# Fitting a nanobody to a strand and its flanking loops on a phage head closure protein

A surface that mixes nonpolar side chains with exposed backbone poses a double problem: a binder must cover the hydrophobic groups while replacing the hydrogen bonds that the backbone would otherwise make with water. The site considered here, on a phage head closure protein from Erysipelothrix, is of this kind. All structures and outcomes described are computed predictions, and none has been measured experimentally.

Target sequence, possibly one domain of the protein: MNIPKSKSSTSIPSYTSGKIELYEENQTRGDYPLDYLKPLFVAIWYNEISIGDKLKFEFETRSNHEVRKIRIQQIPNIDSRYVVKLEEVYYRIFNIFHGYDKNGFAISDITLTYYPNPILEV

Starting nanobody (VHH): EVQLVESGGGLVQPGGSLRLSCAASGRTSSLNIRAWFRQAPGQEREFVAGIFWTLGYTLYADSVRGRFTNSRDNSKNTLYLQMNSLRAEDTAVYYCAAGRASVLDSSDVRRVEYYWGQGTLVTVSS

Backbone model:
């Protein structure tokens, strides 16, 4: 894995759109288990990035909610088990790509779709 | 009431290795970061290595990067620090710490209010 050598003049990525919070989806015990969200108690800075018009249209028509795509620092252990809270709305991870930006810094790009009716662990 | 108990310190020659352990107990479910700090005589306590617990995301001070490895055993609620290629300047009391960082960012780890262990002495000497 090639990472550019750091210099005083090398731009470190900054993520300025805001913060996300991660939750782990779990189930209650019993005959009719319910999904609930357990917080990881960590926030991650992100940048919002563009989604192609066709994909955006398809998801937003079906869900009546905006589909979103974000970029964060690369965290290889993040996968579709996690739920993302973004601007007080909960999202399921539809897709995640772990790669590198134009300067060679590791990033994760995450496509988010609406998560309805979250039940939170208190 | 969180309790942290370090072990594994001792005397080792330069170039040697040690593995430190930190067993945690009490209400740790809301604490998202565990870390190692160290304090040499006459110096301020300094950050060594940290791990965001659930995600397994690790951070290292520049002075130890490539030589020290943080890891965890979630089932034992235990943090480990594998220290390789030890140098005389690594001599210090090593403290385990647990806390809640607001953001997954290396600049934030020094601002966390930590629960602290009692420390374990590591001496690197010929």
């Amino acid at each position: 894995m090639n990472i550019p050598k750091s210099k005083s003049s090398t731009s470190i990525p900054s993520y300025t759109s805001g913060k996300i919070e991660l939750y782990e989806e779990n189930q209650t015990r019993g005959d009719y288990p319910l999904d609930y969200l357990k917080p990881l108690f960590v926030a991650i800075w992100y940048n919002e990035i563009s989604i192609g018009d066709k994909l955006k249209f398809e998801f937003e028509t079906r869900s009546n909610h905006e589909v979103r795509k974000i970029r964060i620092q690369q965290i290889p252990n993040i996968d579709s088990r996690y739920v993302v809270k973004l601007e007080e709305v909960y999202y399921r991870i539809f897709n995640i790509f772990h790669g590198y930006d134009k300067n060679g810094f590791a990033i994760s790009d995450i496509t988010l779709t609406y998560y309805p009716n979250p039940i939170l662990e208190v | 009431e969180v309790q942290l108990v370090e072990s594994g310190g001792g005397l080792v020659q330069p170039g040697g290795s040690l593995r430190l352990s930190c067993a945690a107990s009490g209400r740790t479910s809301s604490l998202n970061i565990r870390a190692w700090f160290r304090q040499a005589p006459g110096q301020e306590r300094e950050f060594v290595a940290g791990i965001f617990w659930t995600l397994g995301y690790t951070l290292y001070a520049d002075s130890v990067r490539g030589r020290f490895t943080n890891s965890r055993d979630n089932s034992k609620n235990t943090l480990y620090l594998q220290m390789n290629s030890l140098r005389a300047e690594d001599t210090a009391v090593y403290y385990c710490a647990a806390g809640r960082a607001s953001v997954l960012d290396s600049s934030d780890v020094r601002r966390v209010e930590y629960y602290w262990g009692q420390g374990t002495l590591v001496t690197v000497s010929s």

Numbering is sequential along each chain. In the starting model, binder S30 and N32 of CDR1 and R100 of CDR3 gather around target F41. CDR2 covers target L22, L40, V42, I75 and Y82, while the backbone of CDR3 pairs with a target strand at A43. Each mutant is compared with the parent sequence, the best design up to that point.

## S30→D/Y57→I/L104→Y

The mutant S30→D/Y57→I/L104→Y is far inferior by the score, and the parent sequence stands. In the parent, binder S30 touches target F41, Y57 hydrogen-bonds to target Q73 and rests on I75, and L104 pairs its backbone with target A43. The mutant cannot be placed reliably, so its contacts are unknown. A charge beside an aromatic ring, the missing tyrosine hydroxyl and extra bulk at the paired strand are all possible causes.

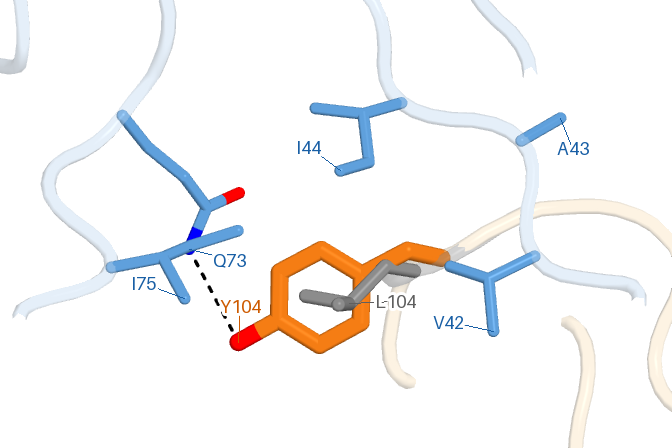
Binder edit L104→Y, with the old side chain in gray, the new one in orange, and target V42, A43, I44, Q73 and I75 in blue. These views use one predicted model apiece and draw its polar contacts as dashes; a bond that most other predictions lack is treated as absent in the text.

## S30→W/N32→L/R100→G

With S30→W/N32→L/R100→G, computed binding goes down sharply, and the edits are discarded. The original residues all contact target F41, and binder N32 also hydrogen-bonds to its backbone. A leucine side chain cannot make that bond, glycine offers no side chain, and tryptophan needs far more room than serine. No dependable binding geometry emerges to distinguish these explanations.

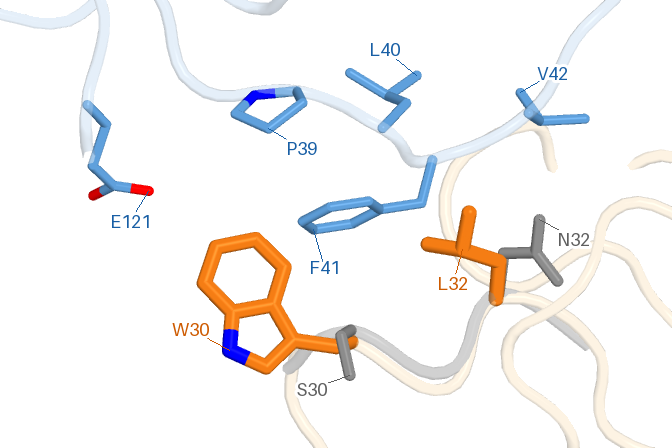
Binder edits S30→W/N32→L, laid onto the parent's pose, near target P39, L40, F41 and V42.

## F52→Y/T54→L/S102→D

The predicted effect of F52→Y/T54→L/S102→D is positive, and this mutant becomes the parent sequence. In CDR2, T54 reaches only target L40, whereas leucine lies against both L40 and F41, a plausible benefit of a longer nonpolar side chain. The nanobody also shifts, bringing binder L55 against target V42 and N77, and binder Y57 against N77.

There are costs. Binder Y52 lacks the phenylalanine's contact with target V42, and D102 only grazes target A43, with which serine pairs its backbone. Binder S30 and R100 leave target F41, and L55 leaves target L40. The net gain cannot be assigned to any one edit.

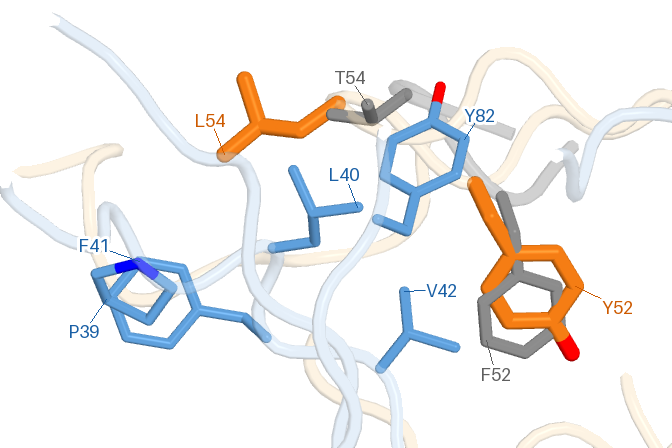
Binder edits F52→Y/T54→L beside target L40, F41, V42 and Y82.

## L55→V/S106→D/D108→G

The mutant L55→V/S106→D/D108→G is expected to be a much weaker binder and is not retained. Binder L55 sits among target L22, V42, N77 and Y82, with a backbone hydrogen bond to N77. In CDR3, S106 merely brushes target M1, and D108 has no lasting contact. Valine may be too short to fill the leucine's place, but the mutant has no trustworthy pose, and the CDR3 edits could also disturb their loop.

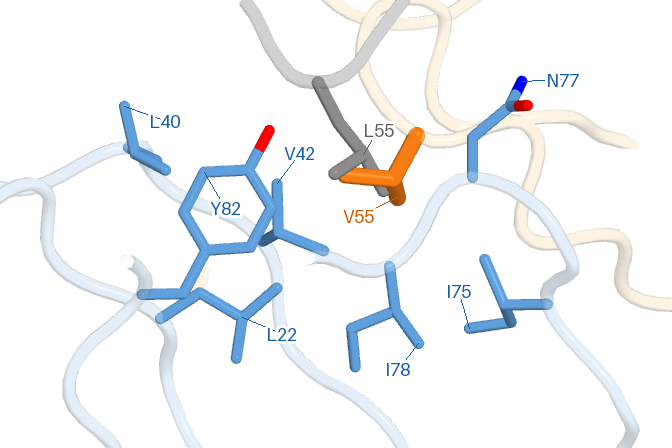
Binder edit L55→V among target L22, V42, N77 and Y82.

## L54→I/V103→W

Under L54→I/V103→W, the modelled interface deteriorates severely, leaving the parent sequence in place. Binder L54 covers target L40 and F41, and V103 fits against target A43 and W45; where their replacements lie is uncertain. Tryptophan may crowd the target strand, while isoleucine branches closer to the backbone than leucine and may fit differently.

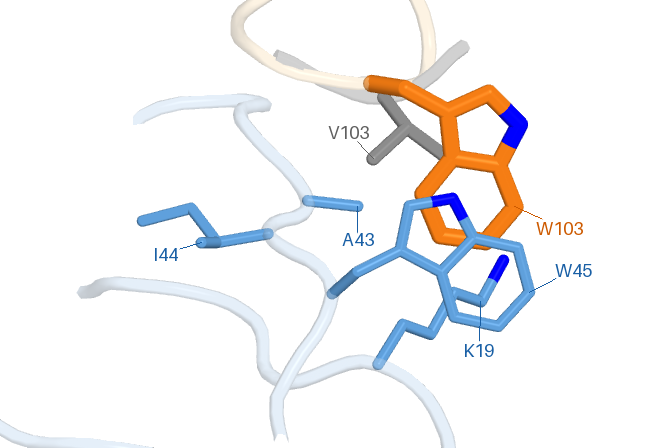
Binder edit V103→W with target K19, A43, I44 and W45.

## S29→N/L54→Y

The edits S29→N/L54→Y leave computed binding essentially unchanged and are not adopted. In CDR1, N29 loses the serine's marginal contact with target F41. Binder Y54 covers target L40 and F41 as leucine does, although neighbouring L55 loses target V42 and Y82. Position 54 thus seems to accommodate an aromatic ring, with no evident advantage.

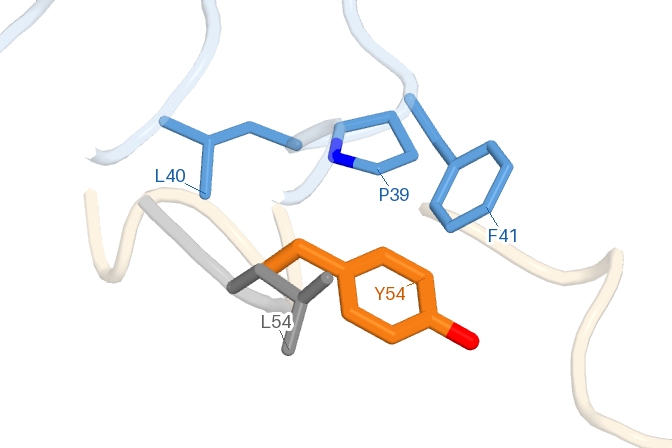
Binder edit L54→Y beside target P39, L40 and F41.

## L104→I/S106→L

With L104→I/S106→L, the modelled interface improves, and both CDR3 edits enter the parent sequence. Binder I104 keeps the leucine's backbone pairing with target A43 and its contacts with V42 and I75, and additionally reaches I44. Binder L106 makes no persistent contact, where serine grazes target M1. Elsewhere, binder Y52 settles onto target V42, and D102 pairs its backbone with target A43. Isoleucine favors extended backbone and may seat the loop better along the strand, though its effect is not isolated.

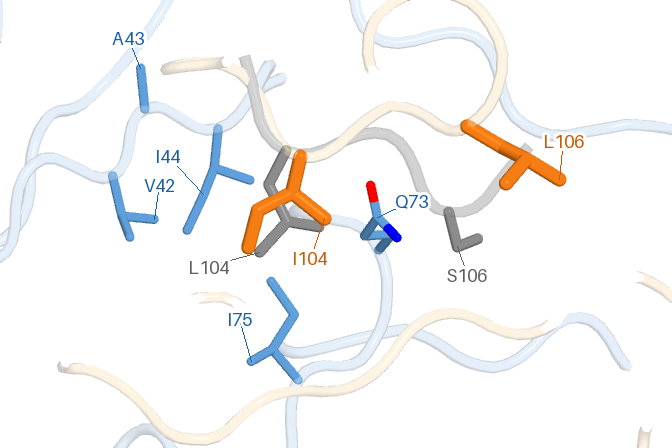
Binder edits L104→I/S106→L with target V42, A43, I44 and I75.

## G56→E/T58→P/A101→V

The combination G56→E/T58→P/A101→V is inferior by the score and is set aside. Binder E56 turns the glycine's faint contact with target N77 into a backbone hydrogen bond, while positions 58 and 101 have no stable contact before or after. Binder V103 gains target I44, and L106 gains target Q73. However, Y52 loses target V42 and D102 its pairing with target A43, which may outweigh those gains.

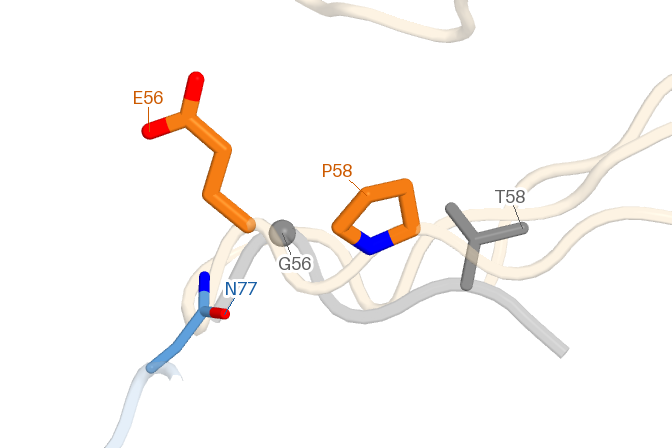
Binder edits G56→E/T58→P near target N77.

## Y57→S/D102→E/V103→A

For Y57→S/D102→E/V103→A, the predicted effect is strongly negative, so the parent sequence is kept. Binder Y57 lies on target I75 and N77, D102 pairs with target A43, and V103 contacts target A43 and W45. The mutant's position on the target is unresolved. Serine and alanine both remove packing surface, a likely cost, although the longer glutamate may also contribute.

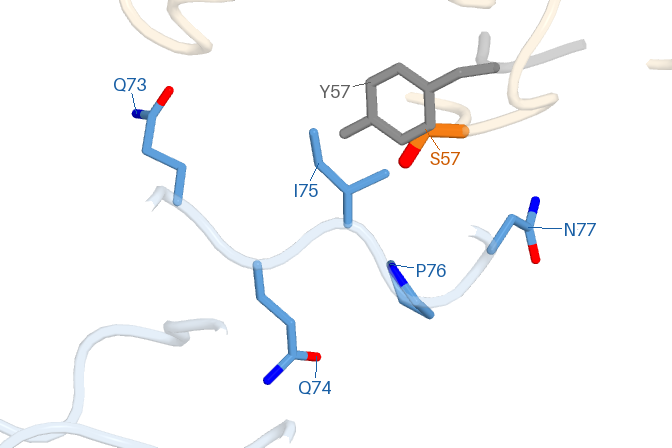
Binder edit Y57→S beside target Q73, Q74, I75, P76 and N77.

## G56→E/A101→V

Computed binding goes down with G56→E/A101→V, and the mutant is dropped. Binder E56 again forms a backbone hydrogen bond to target N77, V101 has no steady partner, and V103 gains target I44. Meanwhile binder L55 loses its own bond to N77, Y52 leaves target V42, and D102 unpairs from target A43. The earlier decline therefore cannot simply be blamed on proline at position 58.

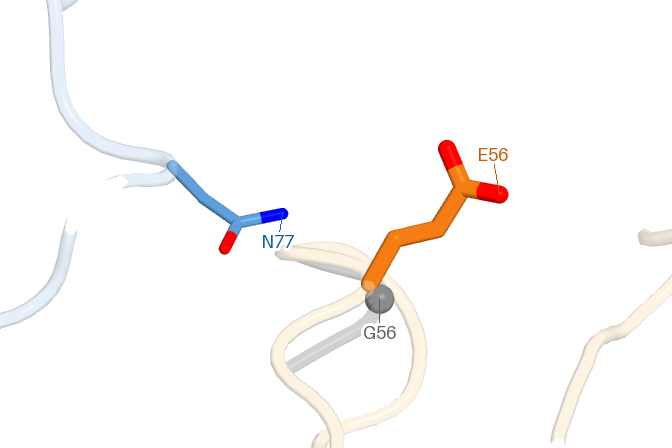
Binder edit G56→E beside target N77.

## Y52→R/L54→A/G56→T

The modelled interface of Y52→R/L54→A/G56→T deteriorates greatly, and none of these CDR2 edits is kept. In the parent sequence, Y52 covers target V42, L54 covers target L40 and F41, and G56 skims target N77. No reliable arrangement is found for the mutant. Arginine would bring charge to a nonpolar patch and alanine would leave part of it uncovered, while threonine may restrict the loop.

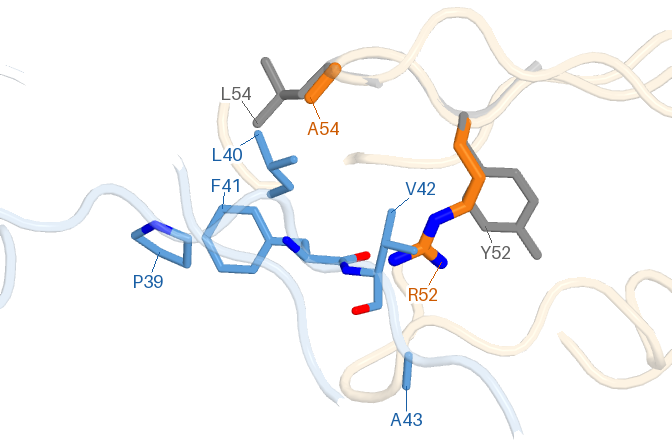
Binder edits Y52→R/L54→A, laid onto the parent's pose, with target L40, F41 and V42.

## N32→Y/L55→F/G56→R

The edits N32→Y/L55→F/G56→R are expected to give a far weaker binder and are not carried forward. They replace the amide that bonds to the backbone of target F41, the leucine lodged among target L22, N77 and Y82, and the glycine beside N77. Every replacement is larger, so crowding is a reasonable inference, but there is no credible pose to confirm it.

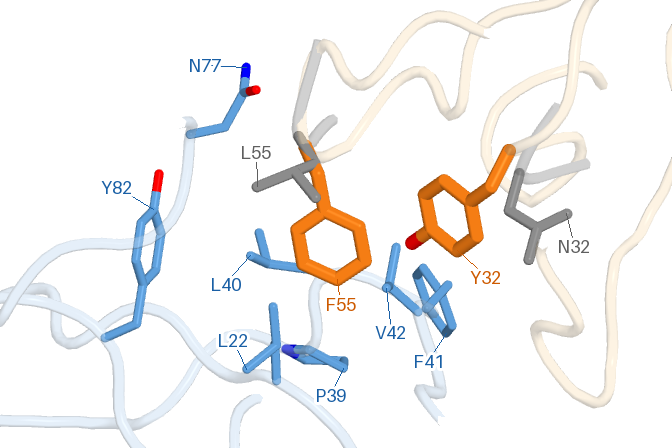
Binder edits N32→Y/L55→F, laid onto the parent's pose, with target L22, F41, N77 and Y82.

## G56→E/A101→V/V112→G

The mutant G56→E/A101→V/V112→G is superior by the score and becomes the parent sequence. Binder E56 makes its backbone hydrogen bond to target N77, now without the losses at Y52, L55 and D102, and binder R100 returns to target F41. Positions 101 and 112 have no sustained target contact before or after.

Because G56→E/A101→V alone is unfavorable in the same parent, V112→G makes the difference in this combination. Direct contacts do not explain why. Glycine may let CDR3 adopt a shape that accommodates the other edits.

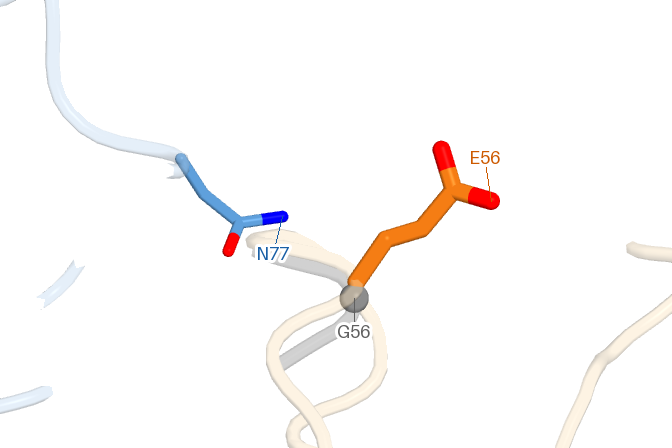
Binder edit G56→E with target N77.

## L54→S/I104→F

With L54→S/I104→F, computed binding falls steeply, and the parent sequence stands. Binder S54 still touches target L40, but offers less nonpolar surface than leucine. Binder F104 retains the pairing with target A43 and the contact with I75, yet trades V42 and I44 for Q73. Binder D102 unpairs from A43, and L55 loses its packing against target N77. New contacts of L55 with target V42 and Y57 with target P76 evidently do not compensate. The ring may fit the strand poorly, although serine could share the responsibility.

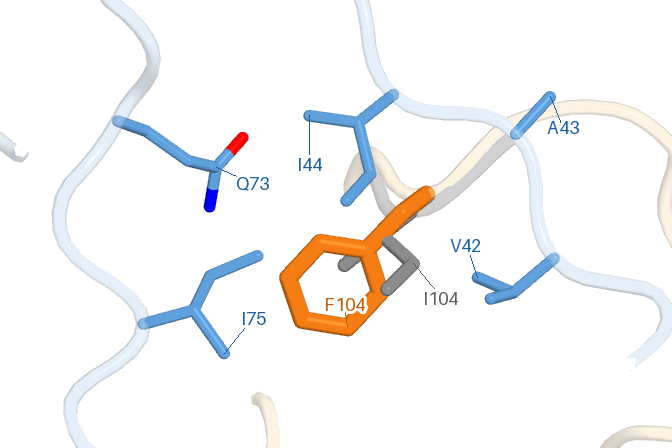
Binder edit I104→F among target V42, A43, I44, Q73 and I75.

## Y52→I/L54→F

The predicted effect of Y52→I/L54→F is negative, and neither edit is retained. Binder I52 only skims target V42 and I75, where tyrosine rests on V42, while F54 extends from target L40 to F41. As the nanobody shifts, its S30, L55 and Y57 gain target F41, V42 and P76, respectively. Binder L55 loses packing against target N77, R100 leaves F41, and D102 unpairs from target A43. The reshaped CDR2 may be drawing CDR3 out of position.

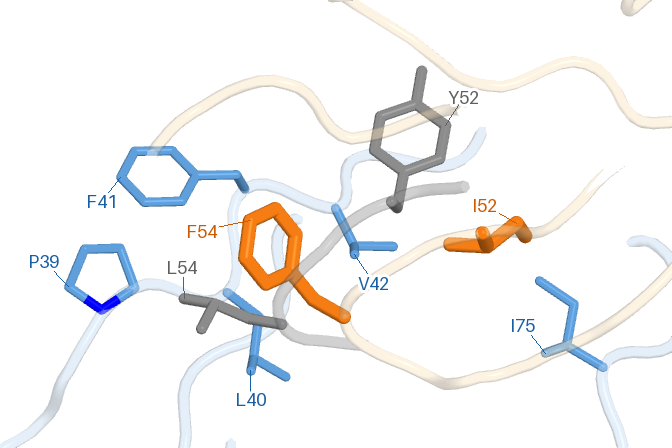
Binder edits Y52→I/L54→F with target L40, F41, V42 and I75.

## What the target asks of a binder

The best design overall carries F52→Y/T54→L/G56→E/A101→V/S102→D/L104→I/S106→L/V112→G. It is far superior to the starting nanobody by the score, and its interface is predicted with confidence.

Final sequence: EVQLVESGGGLVQPGGSLRLSCAASGRTSSLNIRAWFRQAPGQEREFVAGIYWLLEYTLYADSVRGRFTNSRDNSKNTLYLQMNSLRAEDTAVYYCAAGRVDVIDLSDVRRGEYYWGQGTLVTVSS

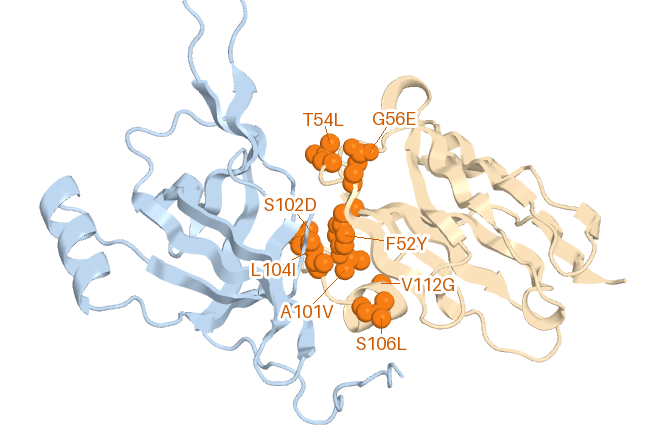
The final complex, with the target in pale blue, the binder in pale orange, and side chains that differ from the start as orange spheres.

The predictions favor backbone hydrogen bonds surrounded by closely fitted hydrophobic side chains. In CDR3, binder positions 102 and 104 pair with target A43, with isoleucine at 104 covering target V42, I44 and I75, and a compact valine at 103 meeting target W45. In CDR2, the favored pattern is an aromatic ring at 52 over target V42, leucine (or perhaps tyrosine) at 54 against target L40, leucine at 55 between target L22 and Y82, and tyrosine at 57 lying on target I75 and bonding to the backbone of Q74. The backbones of binder 55 and 56 bond to target N77, while binder N32 bonds to the backbone of target F41 and R100 rests against that residue.

The predictions disfavor combinations that shrink binder positions 54, 55 or 57, put large aromatics at 55, 103 or 104, replace N32, or remove the ring at 52. These are inferences from edits made together, and context matters: position 112, with no steady target contact, can change whether other edits improve computed binding.